# Designing an antibody Fv against a bacterial S4 domain

A proline, set in a loop between two helices, marks this site on an RNA-binding S4 domain-containing protein from a Bacillota bacterium. Every structure and binding effect described here is computed, and none is measured.

Target sequence: MTERVTEVKITTDSIALDQFLKWARVVPSGGMAKQLIQAGQVLVNGRCETKRSRRLTVGDEVEVRGLGRFYLGK

Starting Fv: VH: QVQLVQSGAEVKKPGASVKLSCKASGFIPANLVISWVRQAPGQGLEWMGEILLSKGITNYAQKFQGRVTITADTSTSTAYMELSSLRSEDTAVYYCARLIAKEDEGGGNTATSYFDSWGQGTLVTVSS VL: DIQMTQSPSSLSASVGDKVTITCHASQGIDNYLAWYQQKPGKAPKPLIYAASNLQSGVPSRFSGGGSGADYTLTISSLQPEDFATYYCQQSYDDPLTFGQGTKVEIK

Co-folded model of the target and the binder:
Amino acid sequence: MTERVTEVKITTDSIALDQFLKWARVVPSGGMAKQLIQAGQVLVNGRCETKRSRRLTVGDEVEVRGLGRFYLGK
Amino acid sequence: QVQLVQSGAEVKKPGASVKLSCKASGFIPANLVISWVRQAPGQGLEWMGEILLSKGITNYAQKFQGRVTITADTSTSTAYMELSSLRSEDTAVYYCARLIAKEDEGGGNTATSYFDSWGQGTLVTVSS
Amino acid sequence: DIQMTQSPSSLSASVGDKVTITCHASQGIDNYLAWYQQKPGKAPKPLIYAASNLQSGVPSRFSGGGSGADYTLTISSLQPEDFATYYCQQSYDDPLTFGQGTKVEIK
């Protein structure tokens, strides 16, 4: 059941990838978010992203292997 | 709710290593993060590092980088912490604790993190 | 690292007293603050998260406040079971750090 896409609403125009993972409760800390991203576990719009500061906006999709798929909404 | 049960007390000589365990039970979420926090006698709490149990991905406090190794066995839902090159100042109670994030009711893109469940603690005594 | 400084380091109080403990962060932490209670020989127990939200099962005599870099834990009417050491903890930035503790003792 990890293939379901979860909508996560953001209240700003954009959010950094590591902040998003904490906001969506994918992981409970920014340090763990950093490690997860740098280990190649995170896809943004279907492509692996290793830069924790990657800016995300409404309409972007984030997939974290084994932890879920997320769609940014407002 | 997650329950955390730790291994028993250890007595070590300087220069040795110690490996402690922390078994999680109850409802184990896929994003379970276990931290290790120590407390020297009469002192405060010191965060050492953390592990995302399902993936074995770790994050260490700089102070302990190179001396601490945190690992996991997902089949038993157990985290381990090994501290090497022990010194007398490493004498402490070592806790494992679950880190969670919760949304602040005030809005915005904020989620605060805290330790909602703690193991019972493991005393490690380093003496010559 | 964000340094967390609690005041006072210790205090003596009687049952029924109002107790206020402060926690000062070396920079603003935007309510990324939790409070813990610890009794001798026991693990810490969460009381407050996000500066002001009570953890489930925590009595309503506990409250948290503050903003920016300065936060408070208040016990409105101290009970015998409240004699313990209290710690604040920030989660604004890595590494997670704790205050040095405030010991509340019986007068």
């Amino acid at each position: 059941m990890t293939e379901r896409v979860t909508e996560v609403k953001i209240t700003t125009d954009s959010i950094a990838l590591d902040q998003f993972l904490k906001w969506a409760r994918v992981v409970p800390s920014g340090g763990m978010a950093k490690q997860l991203i740098q280990a190649g576990q995170v896809l943004v719009n279907g492509r692996c992203e290793t830069k924790r500061s990657r800016r995300l906006t409404v309409g972007d999709e984030v997939e974290v292997r084994g932890l879920g798929r997320f769609y940014l909404g407002k | 709710q997650v329950q955390l049960v730790q291994s028993g007390a250890e007595v070590k000589k300087p220069g040795a290593s110690v490996k402690l365990s922390c078994k999680a039970s109850g409802f184990i979420p896929a994003n379970l993060v276990i931290s290790w926090v120590r407390q020297a006698p009469g002192q405060g709490l010191e965060w050492m590092g953390e592990i995302l149990l399902s993936k074995g991905i770790t994050n260490y406090a700089q102070k302990f980088q190179g001396r601490v190794t945190i690992t996991a066995d997902t089949s038993t839902s157990t985290a381990y912490m090994e501290l090497s090159s022990l010194r007398s100042e490493d004498t402490a109670v070592y806790y494992c604790a679950r880190l969670i994030a919760k949304e602040d009711e005030g809005g915005g893109n904020t989620a605060t993190s805290y330790f909602d469940s703690w193991g019972q603690g493991t005393l490690v005594t380093v003496s010559s | 690292d964000i340094q967390m400084t609690q005041s006072p380091s210790s205090l003596s109080a009687s049952v029924g007293d109002k107790v206020t403990i402060t926690c000062h962060a070396s920079q603003g932490i935007d309510n990324y603050l939790a409070w813990y209670q610890q009794k001798p020989g026991k693990a810490p127990k969460p009381l407050i998260y996000a500066a002001s939200n009570l953890q489930s099962g925590v009595p309503s005599r506990f409250s948290g406040g503050g903003s920016g870099a300065d936060y408070t834990l208040t016990i409105s009417s101290l009970q015998p079971e409240d004699f313990a050491t209290y710690y604040c903890q920030q989660s604004y930035d890595d590494p997670l750090t704790f205050g040095q503790g405030t010991k509340v003792e019986i007068k």

Binder residues carry HC or LC for the heavy or light chain, and unprefixed residues belong to the target. Numbering is sequential along each chain. Each mutant is built on and compared with the template, the best design so far.

At the start, HC CDR-H3 runs along Trp23, Arg25 and Pro28, while HC CDR-H2 covers Met32, Gln35 and Leu36.

## 1. HC 50, 52, 99 and 109

For leucine in place of HC Glu50, isoleucine in place of HC Leu52, methionine in place of HC Leu99 and serine in place of HC Asn109, predicted binding is far lower. The mutant cannot be placed reliably. Leucine cannot reproduce HC Glu50's hydrogen bond to Ser29, and serine may be too short for HC Asn109's bonds to Thr11 and Thr12, but the cause remains uncertain.

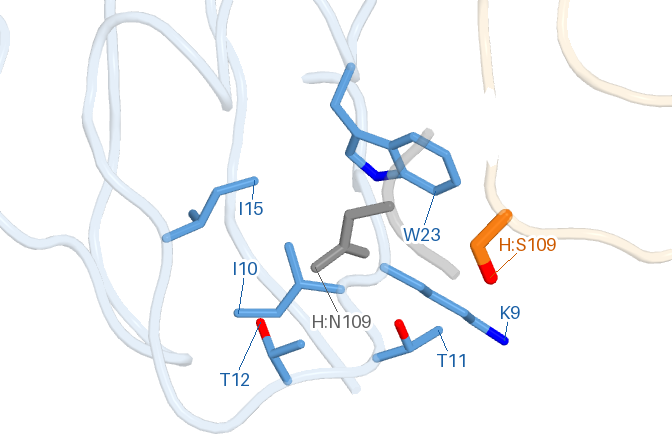
Serine (orange) in place of HC Asn109 (gray), overlaid on the template's pose near target Thr11, Thr12 and Trp23 (blue). Only one of the repeated predictions is pictured each time, with dashes for its possible hydrogen bonds; a bond that most other predictions lack is treated as absent in the text.

## 2. HC 99 and LC 94

Tyrosine in place of HC Leu99, with tryptophan in place of LC Asp94, weakens predicted binding. The tyrosine keeps leucine's contacts with Pro28 and Ser29. The tryptophan lies against Ser29, Gly30 and Gly31 but gives up aspartate's hydrogen bond to the Gly31 backbone. HC Glu103 also loses its salt bridge to Arg25, so added bulk may not repay the lost polar contacts.

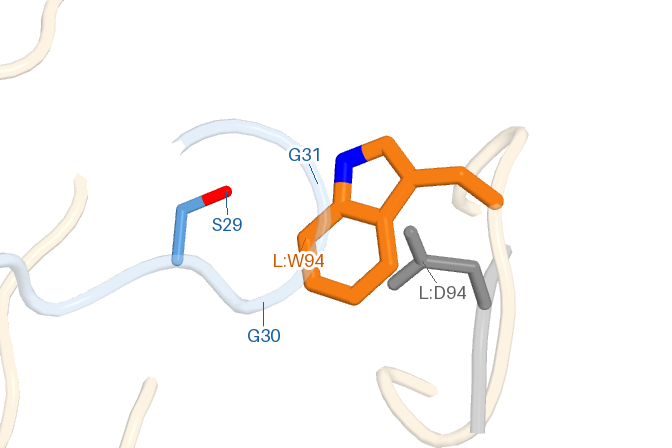
Tryptophan in place of LC Asp94, beside Ser29, Gly30 and Gly31.

## 3. HC 50 and 108

Our model estimates that arginine in place of HC Glu50, with leucine in place of HC Gly108, greatly diminishes binding. No dependable pose emerges. Arginine reverses the charge of a residue fitted against Ser29 and Met32, while leucine may restrict the loop where glycine grazed Thr11 and Trp23.

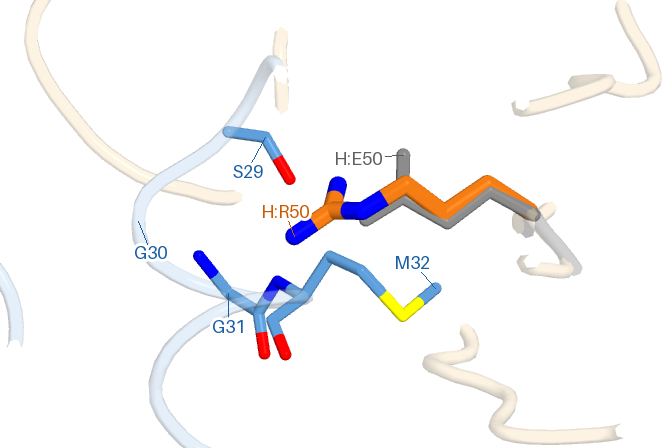
Arginine in place of HC Glu50, overlaid on the template's pose near Ser29 and Met32.

## 4. HC 103 and 104

Asparagine in place of HC Glu103, with proline in place of HC Asp104, is predicted to stabilize the complex. The salt bridge to Arg25 becomes a hydrogen bond, contact with Trp23 at that position goes, and neither residue at HC 104 touches the target steadily. The contacts do not explain the gain, though proline may stiffen CDR-H3 usefully. This mutant becomes the template.

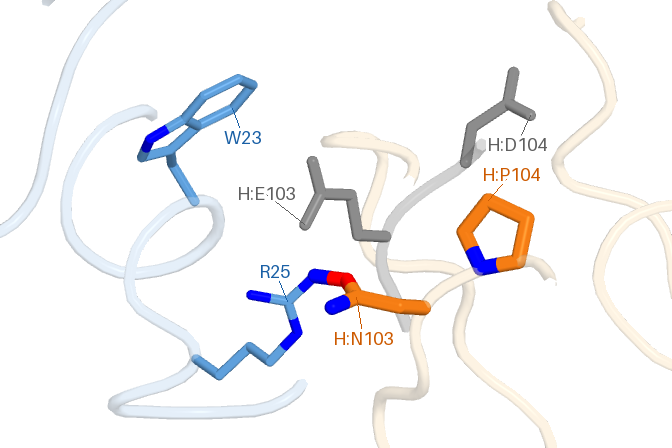
Asparagine in place of HC Glu103 and proline in place of HC Asp104, with Trp23 and Arg25.

## 5. LC 91 and 94

For glutamate in place of LC Ser91 and tyrosine in place of LC Asp94, computed binding is much lower. In the template, these CDR-L3 positions hydrogen-bond to Lys22 and the Gly31 backbone, respectively. Larger side chains might crowd that edge, but the mutant's pose is too uncertain to tell.

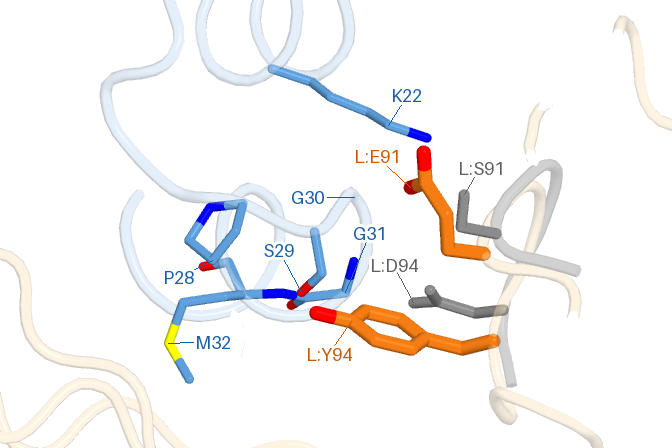
Glutamate in place of LC Ser91 and tyrosine in place of LC Asp94, overlaid on the template's pose near Lys22 and Gly31.

## 6. HC 51, 99, 111 and 113

Glutamine in place of HC Ile51, proline in place of HC Leu99, phenylalanine in place of HC Ala111 and asparagine in place of HC Ser113 sharply weaken predicted binding. The phenylalanine adds Trp23, and the asparagine keeps the bond to Pro28's backbone. However, HC Ala101 leaves Pro28 and LC Ser91 loses its bond to Lys22. Proline may distort the base of CDR-H3, or glutamine may disturb a normally buried position.

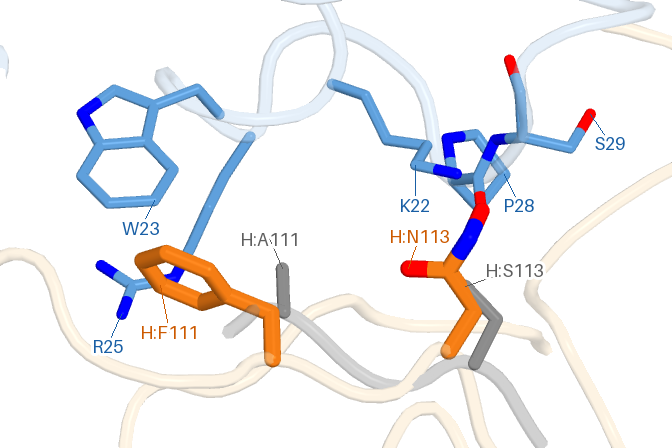
Phenylalanine in place of HC Ala111 and asparagine in place of HC Ser113, near Trp23, Arg25 and Pro28.

## 7. HC 55, 101, 102 and 103

Our model estimates that leucine in place of HC Lys55, phenylalanine in place of HC Ala101, glycine in place of HC Lys102 and glutamate in place of HC Asn103 boost binding. Where alanine met only Pro28, the ring spans Arg25, Val27 and Pro28. HC Leu52 also gains Val27. This broader nonpolar cover plausibly outweighs the lost hydrogen bonds, including those from HC 55 to Gln41 and Arg65 and from HC 103 to Arg25. All these mutations enter the template.

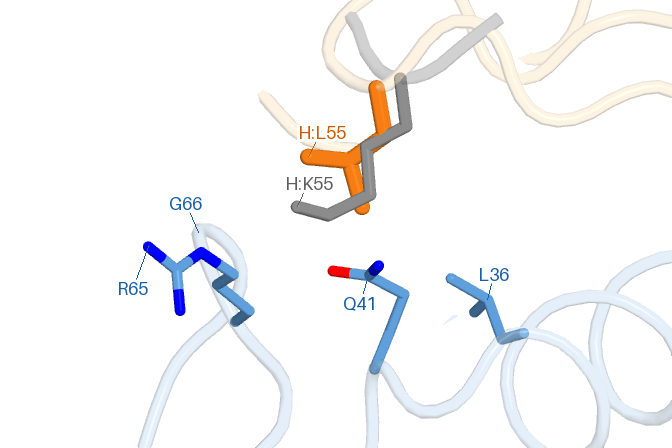
Leucine in place of HC Lys55, near Leu36, Gln41 and Arg65.

## 8. HC 110 and LC 91

The predicted outcome of arginine in place of HC Thr110, with leucine in place of LC Ser91, is a more stable complex. Threonine had no steady contact, whereas arginine rests against Trp23 and Arg25, bonds to the Trp23 backbone and uses its own backbone to bond to Arg25. HC Gly102 gains a backbone bond to Arg25 too. These gains apparently offset the neighboring positive charges, while LC Leu91 makes no lasting contact. Both mutations carry forward.

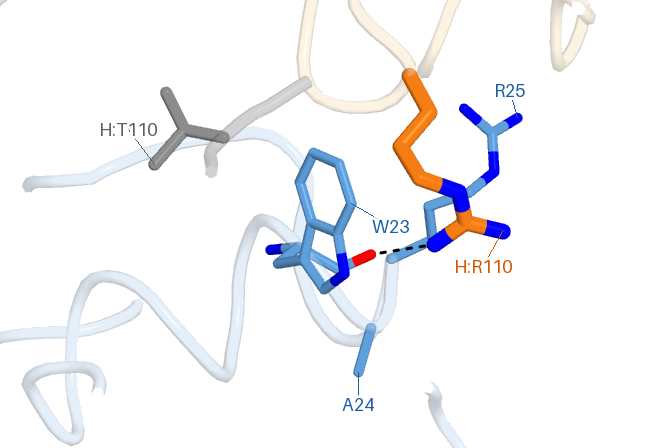
Arginine in place of HC Thr110 beside Trp23 and Arg25, with the earlier binder overlaid on the new pose.

## 9. HC 52 and LC 94

For phenylalanine in place of HC Leu52 and asparagine in place of LC Asp94, modelled binding is far lower. The ring keeps Val27 and Met32 but exchanges Leu36 for Leu67, and HC Asn59 loses its bond to Gln35. The asparagine's new bonds to Ser29 and Gly31 do not rescue the mutant, which suggests that fit against the helix matters more.

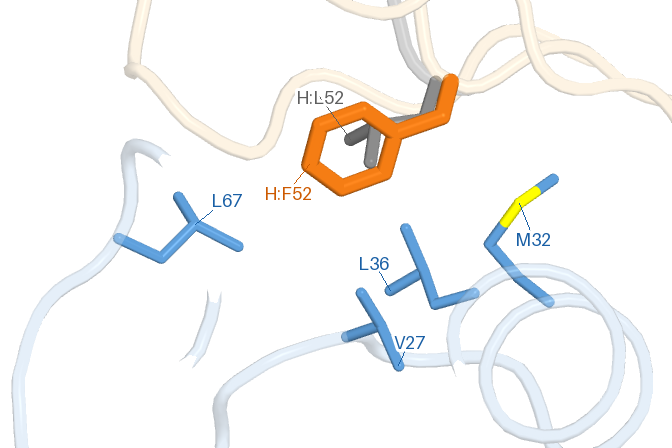
Phenylalanine in place of HC Leu52, among Val27, Met32, Leu36 and Leu67.

## 10. HC 50, 52, 58 and 101

Phenylalanine in place of HC Glu50, threonine in place of HC Leu52, serine in place of HC Thr58 and tyrosine in place of HC Phe101 greatly weaken predicted binding. The pose shifts. HC 50 loses its Ser29 bond, and the shorter HC 52 keeps only Met32. The tyrosine bonds to Val26's backbone but leaves Lys22. Several anchors change together, so none can be singled out.

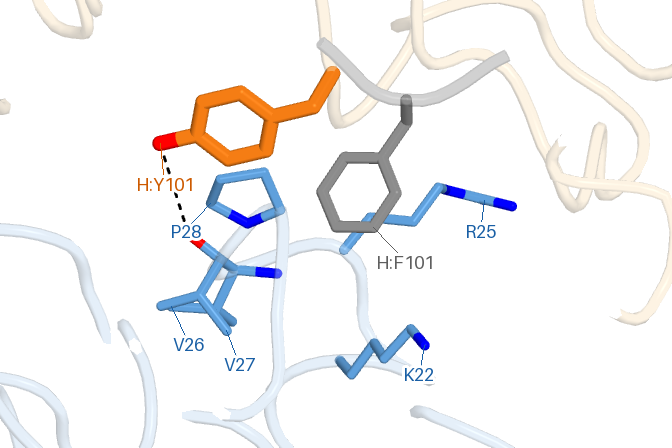
Tyrosine in place of HC Phe101, along Lys22, Arg25, Val26 and Pro28.

## 11. HC 31, 58 and 99, and LC 32

Our model estimates that serine in place of HC Asn31, aspartate in place of HC Thr58, methionine in place of HC Leu99 and histidine in place of LC Tyr32 diminish binding. Methionine preserves the Pro28 and Ser29 contacts, and HC 58 and LC 32 stay peripheral. The clearest loss is asparagine's hydrogen bond to Val26's backbone, which serine may be too short to make.

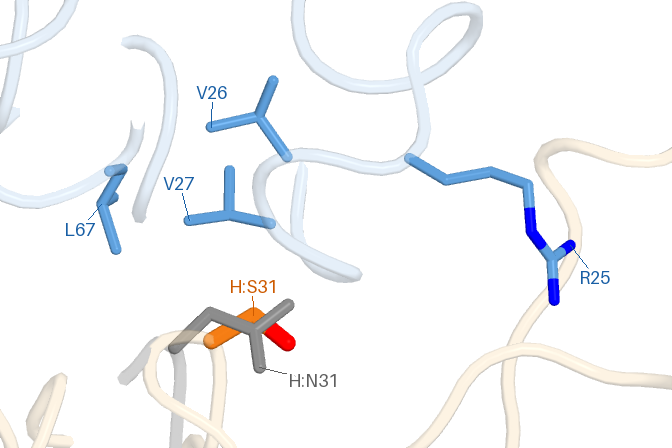
Serine in place of HC Asn31, near Val26, Val27 and Leu67.

## 12. HC 52 and LC 32

Valine in place of HC Leu52, with phenylalanine in place of LC Tyr32, is predicted to destabilize the complex severely. Valine retains Met32 but misses Val27 and Leu36. Although the phenylalanine meets Arg25, the pose moves, and the bonds from HC Asn31 to Val26 and HC Asn59 to Gln35 break. Leucine's reach seems important to seating CDR-H2.

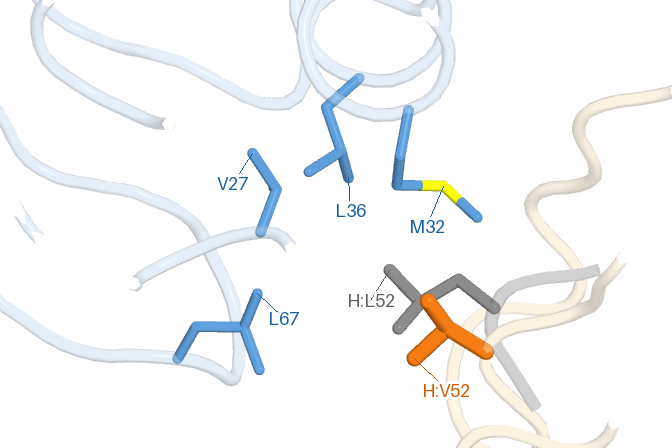
Valine in place of HC Leu52, with Val27, Met32 and Leu36.

## 13. HC 54, 58, 99 and 101

For leucine in place of HC Ser54, methionine in place of HC Thr58, phenylalanine in place of HC Leu99 and leucine in place of HC Phe101, expected binding is much lower. HC 101 gains Val26 but loses Lys22 and Arg25, and HC 99 loses Ser29. In the shifted pose, HC Leu52 leaves Val27 and Leu36. Nonpolar character alone seems insufficient without the matching shape.

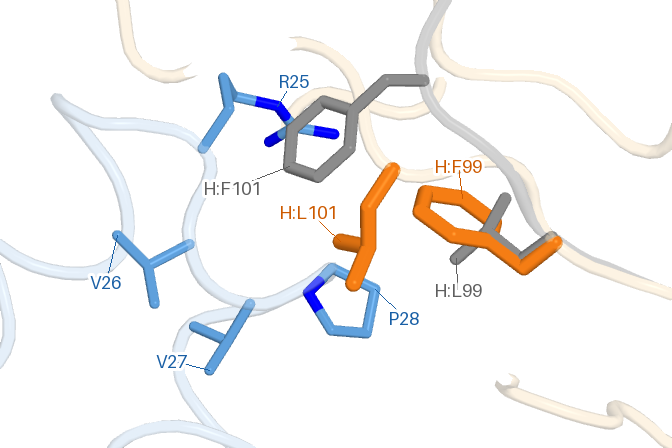
Leucine in place of HC Phe101 and phenylalanine in place of HC Leu99 near Arg25 and Pro28, with the earlier binder overlaid on the new pose.

## 14. HC 30 and 101

Tryptophan in place of HC Ala30, with methionine in place of HC Phe101, weakens predicted binding by a wide margin. Unlike the marginal alanine, tryptophan lies against Val64 and Leu67 and bonds to Gly66's backbone. Methionine keeps Arg25 and Pro28 but drops Lys22 and Val27, and HC Leu52 also leaves Val27. Gains at the rim apparently cannot replace central packing.

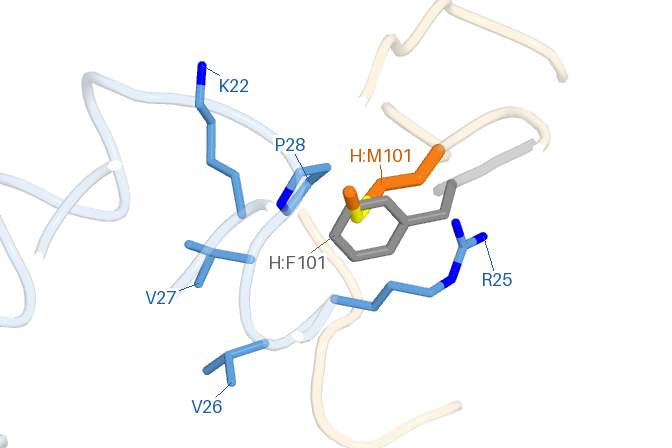
Methionine in place of HC Phe101, along Lys22, Arg25, Val27 and Pro28.

## 15. HC 30 and 31

Our model estimates that methionine in place of HC Ala30, with histidine in place of HC Asn31, reduces binding. Methionine only brushes Gly66, and histidine fails to keep the Val26 backbone bond. HC Leu52 loses Val27 and Leu36, and HC Phe101 loses Lys22, suggesting that changes in CDR-H1 loosen neighboring loops.

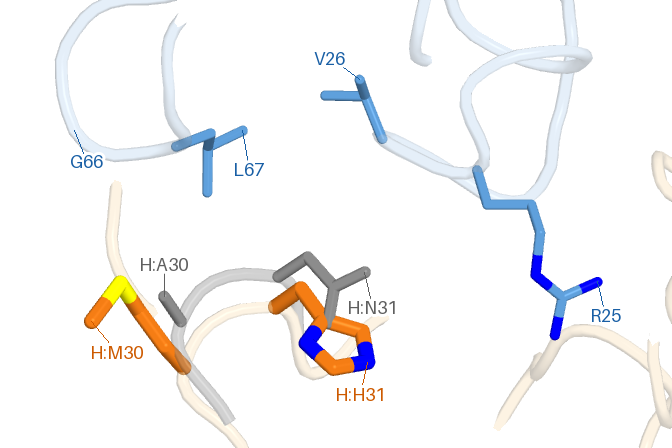
Methionine in place of HC Ala30 and histidine in place of HC Asn31, near Val26 and Gly66.

## The resulting design

Mutant 8 is the best overall, with a confidently modelled interface and far stronger predicted binding than the start. It carries HC Leu55, HC Phe101, HC Gly102, HC Pro104, HC Arg110 and LC Leu91, with HC 103 back at glutamate.

Final Fv: VH: QVQLVQSGAEVKKPGASVKLSCKASGFIPANLVISWVRQAPGQGLEWMGEILLSLGITNYAQKFQGRVTITADTSTSTAYMELSSLRSEDTAVYYCARLIFGEPEGGGNRATSYFDSWGQGTLVTVSS VL: DIQMTQSPSSLSASVGDKVTITCHASQGIDNYLAWYQQKPGKAPKPLIYAASNLQSGVPSRFSGGGSGADYTLTISSLQPEDFATYYCQQLYDDPLTFGQGTKVEIK

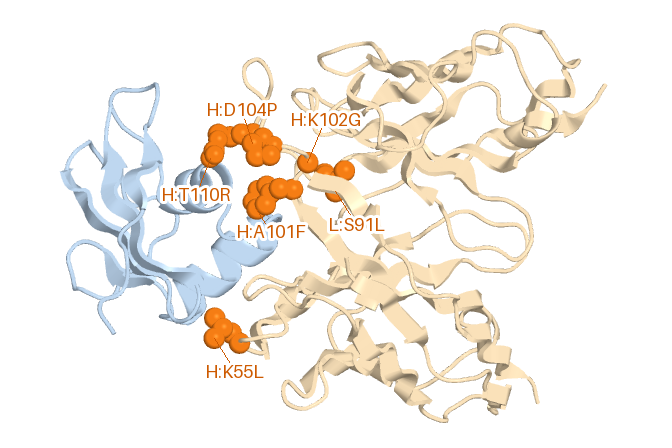
The final complex, with the target pale blue, the binder pale orange and side chains that differ from the start as orange spheres.

## What this target wants

Because mutations always come in groups, preferences at single positions are inferences. The predictions favor close nonpolar cover of the loop around Pro28: phenylalanine at HC 101, supported by HC Val33 and HC Leu99. Leucine at HC 52 bridges Val27, Met32 and Leu36, with HC Ile57 alongside on the helix.

Around that core, they favor hydrogen bonds from HC Arg110, HC Asn31 and HC Ser113 to the backbones of Trp23, Val26 and Pro28, and from HC Glu50 to Ser29 and HC Asn59 to Gln35. Arg25 appears well served by packing and bonds from the binder's backbone, without a salt bridge.

The predictions discourage replacing HC Glu50 or HC Asn31, reshaping HC Leu52, HC Leu99 or HC Phe101, and adding bulk at HC 30 or LC 94. Extra contacts at the rim are a poor trade when the hold on the central loop and adjoining helix loosens.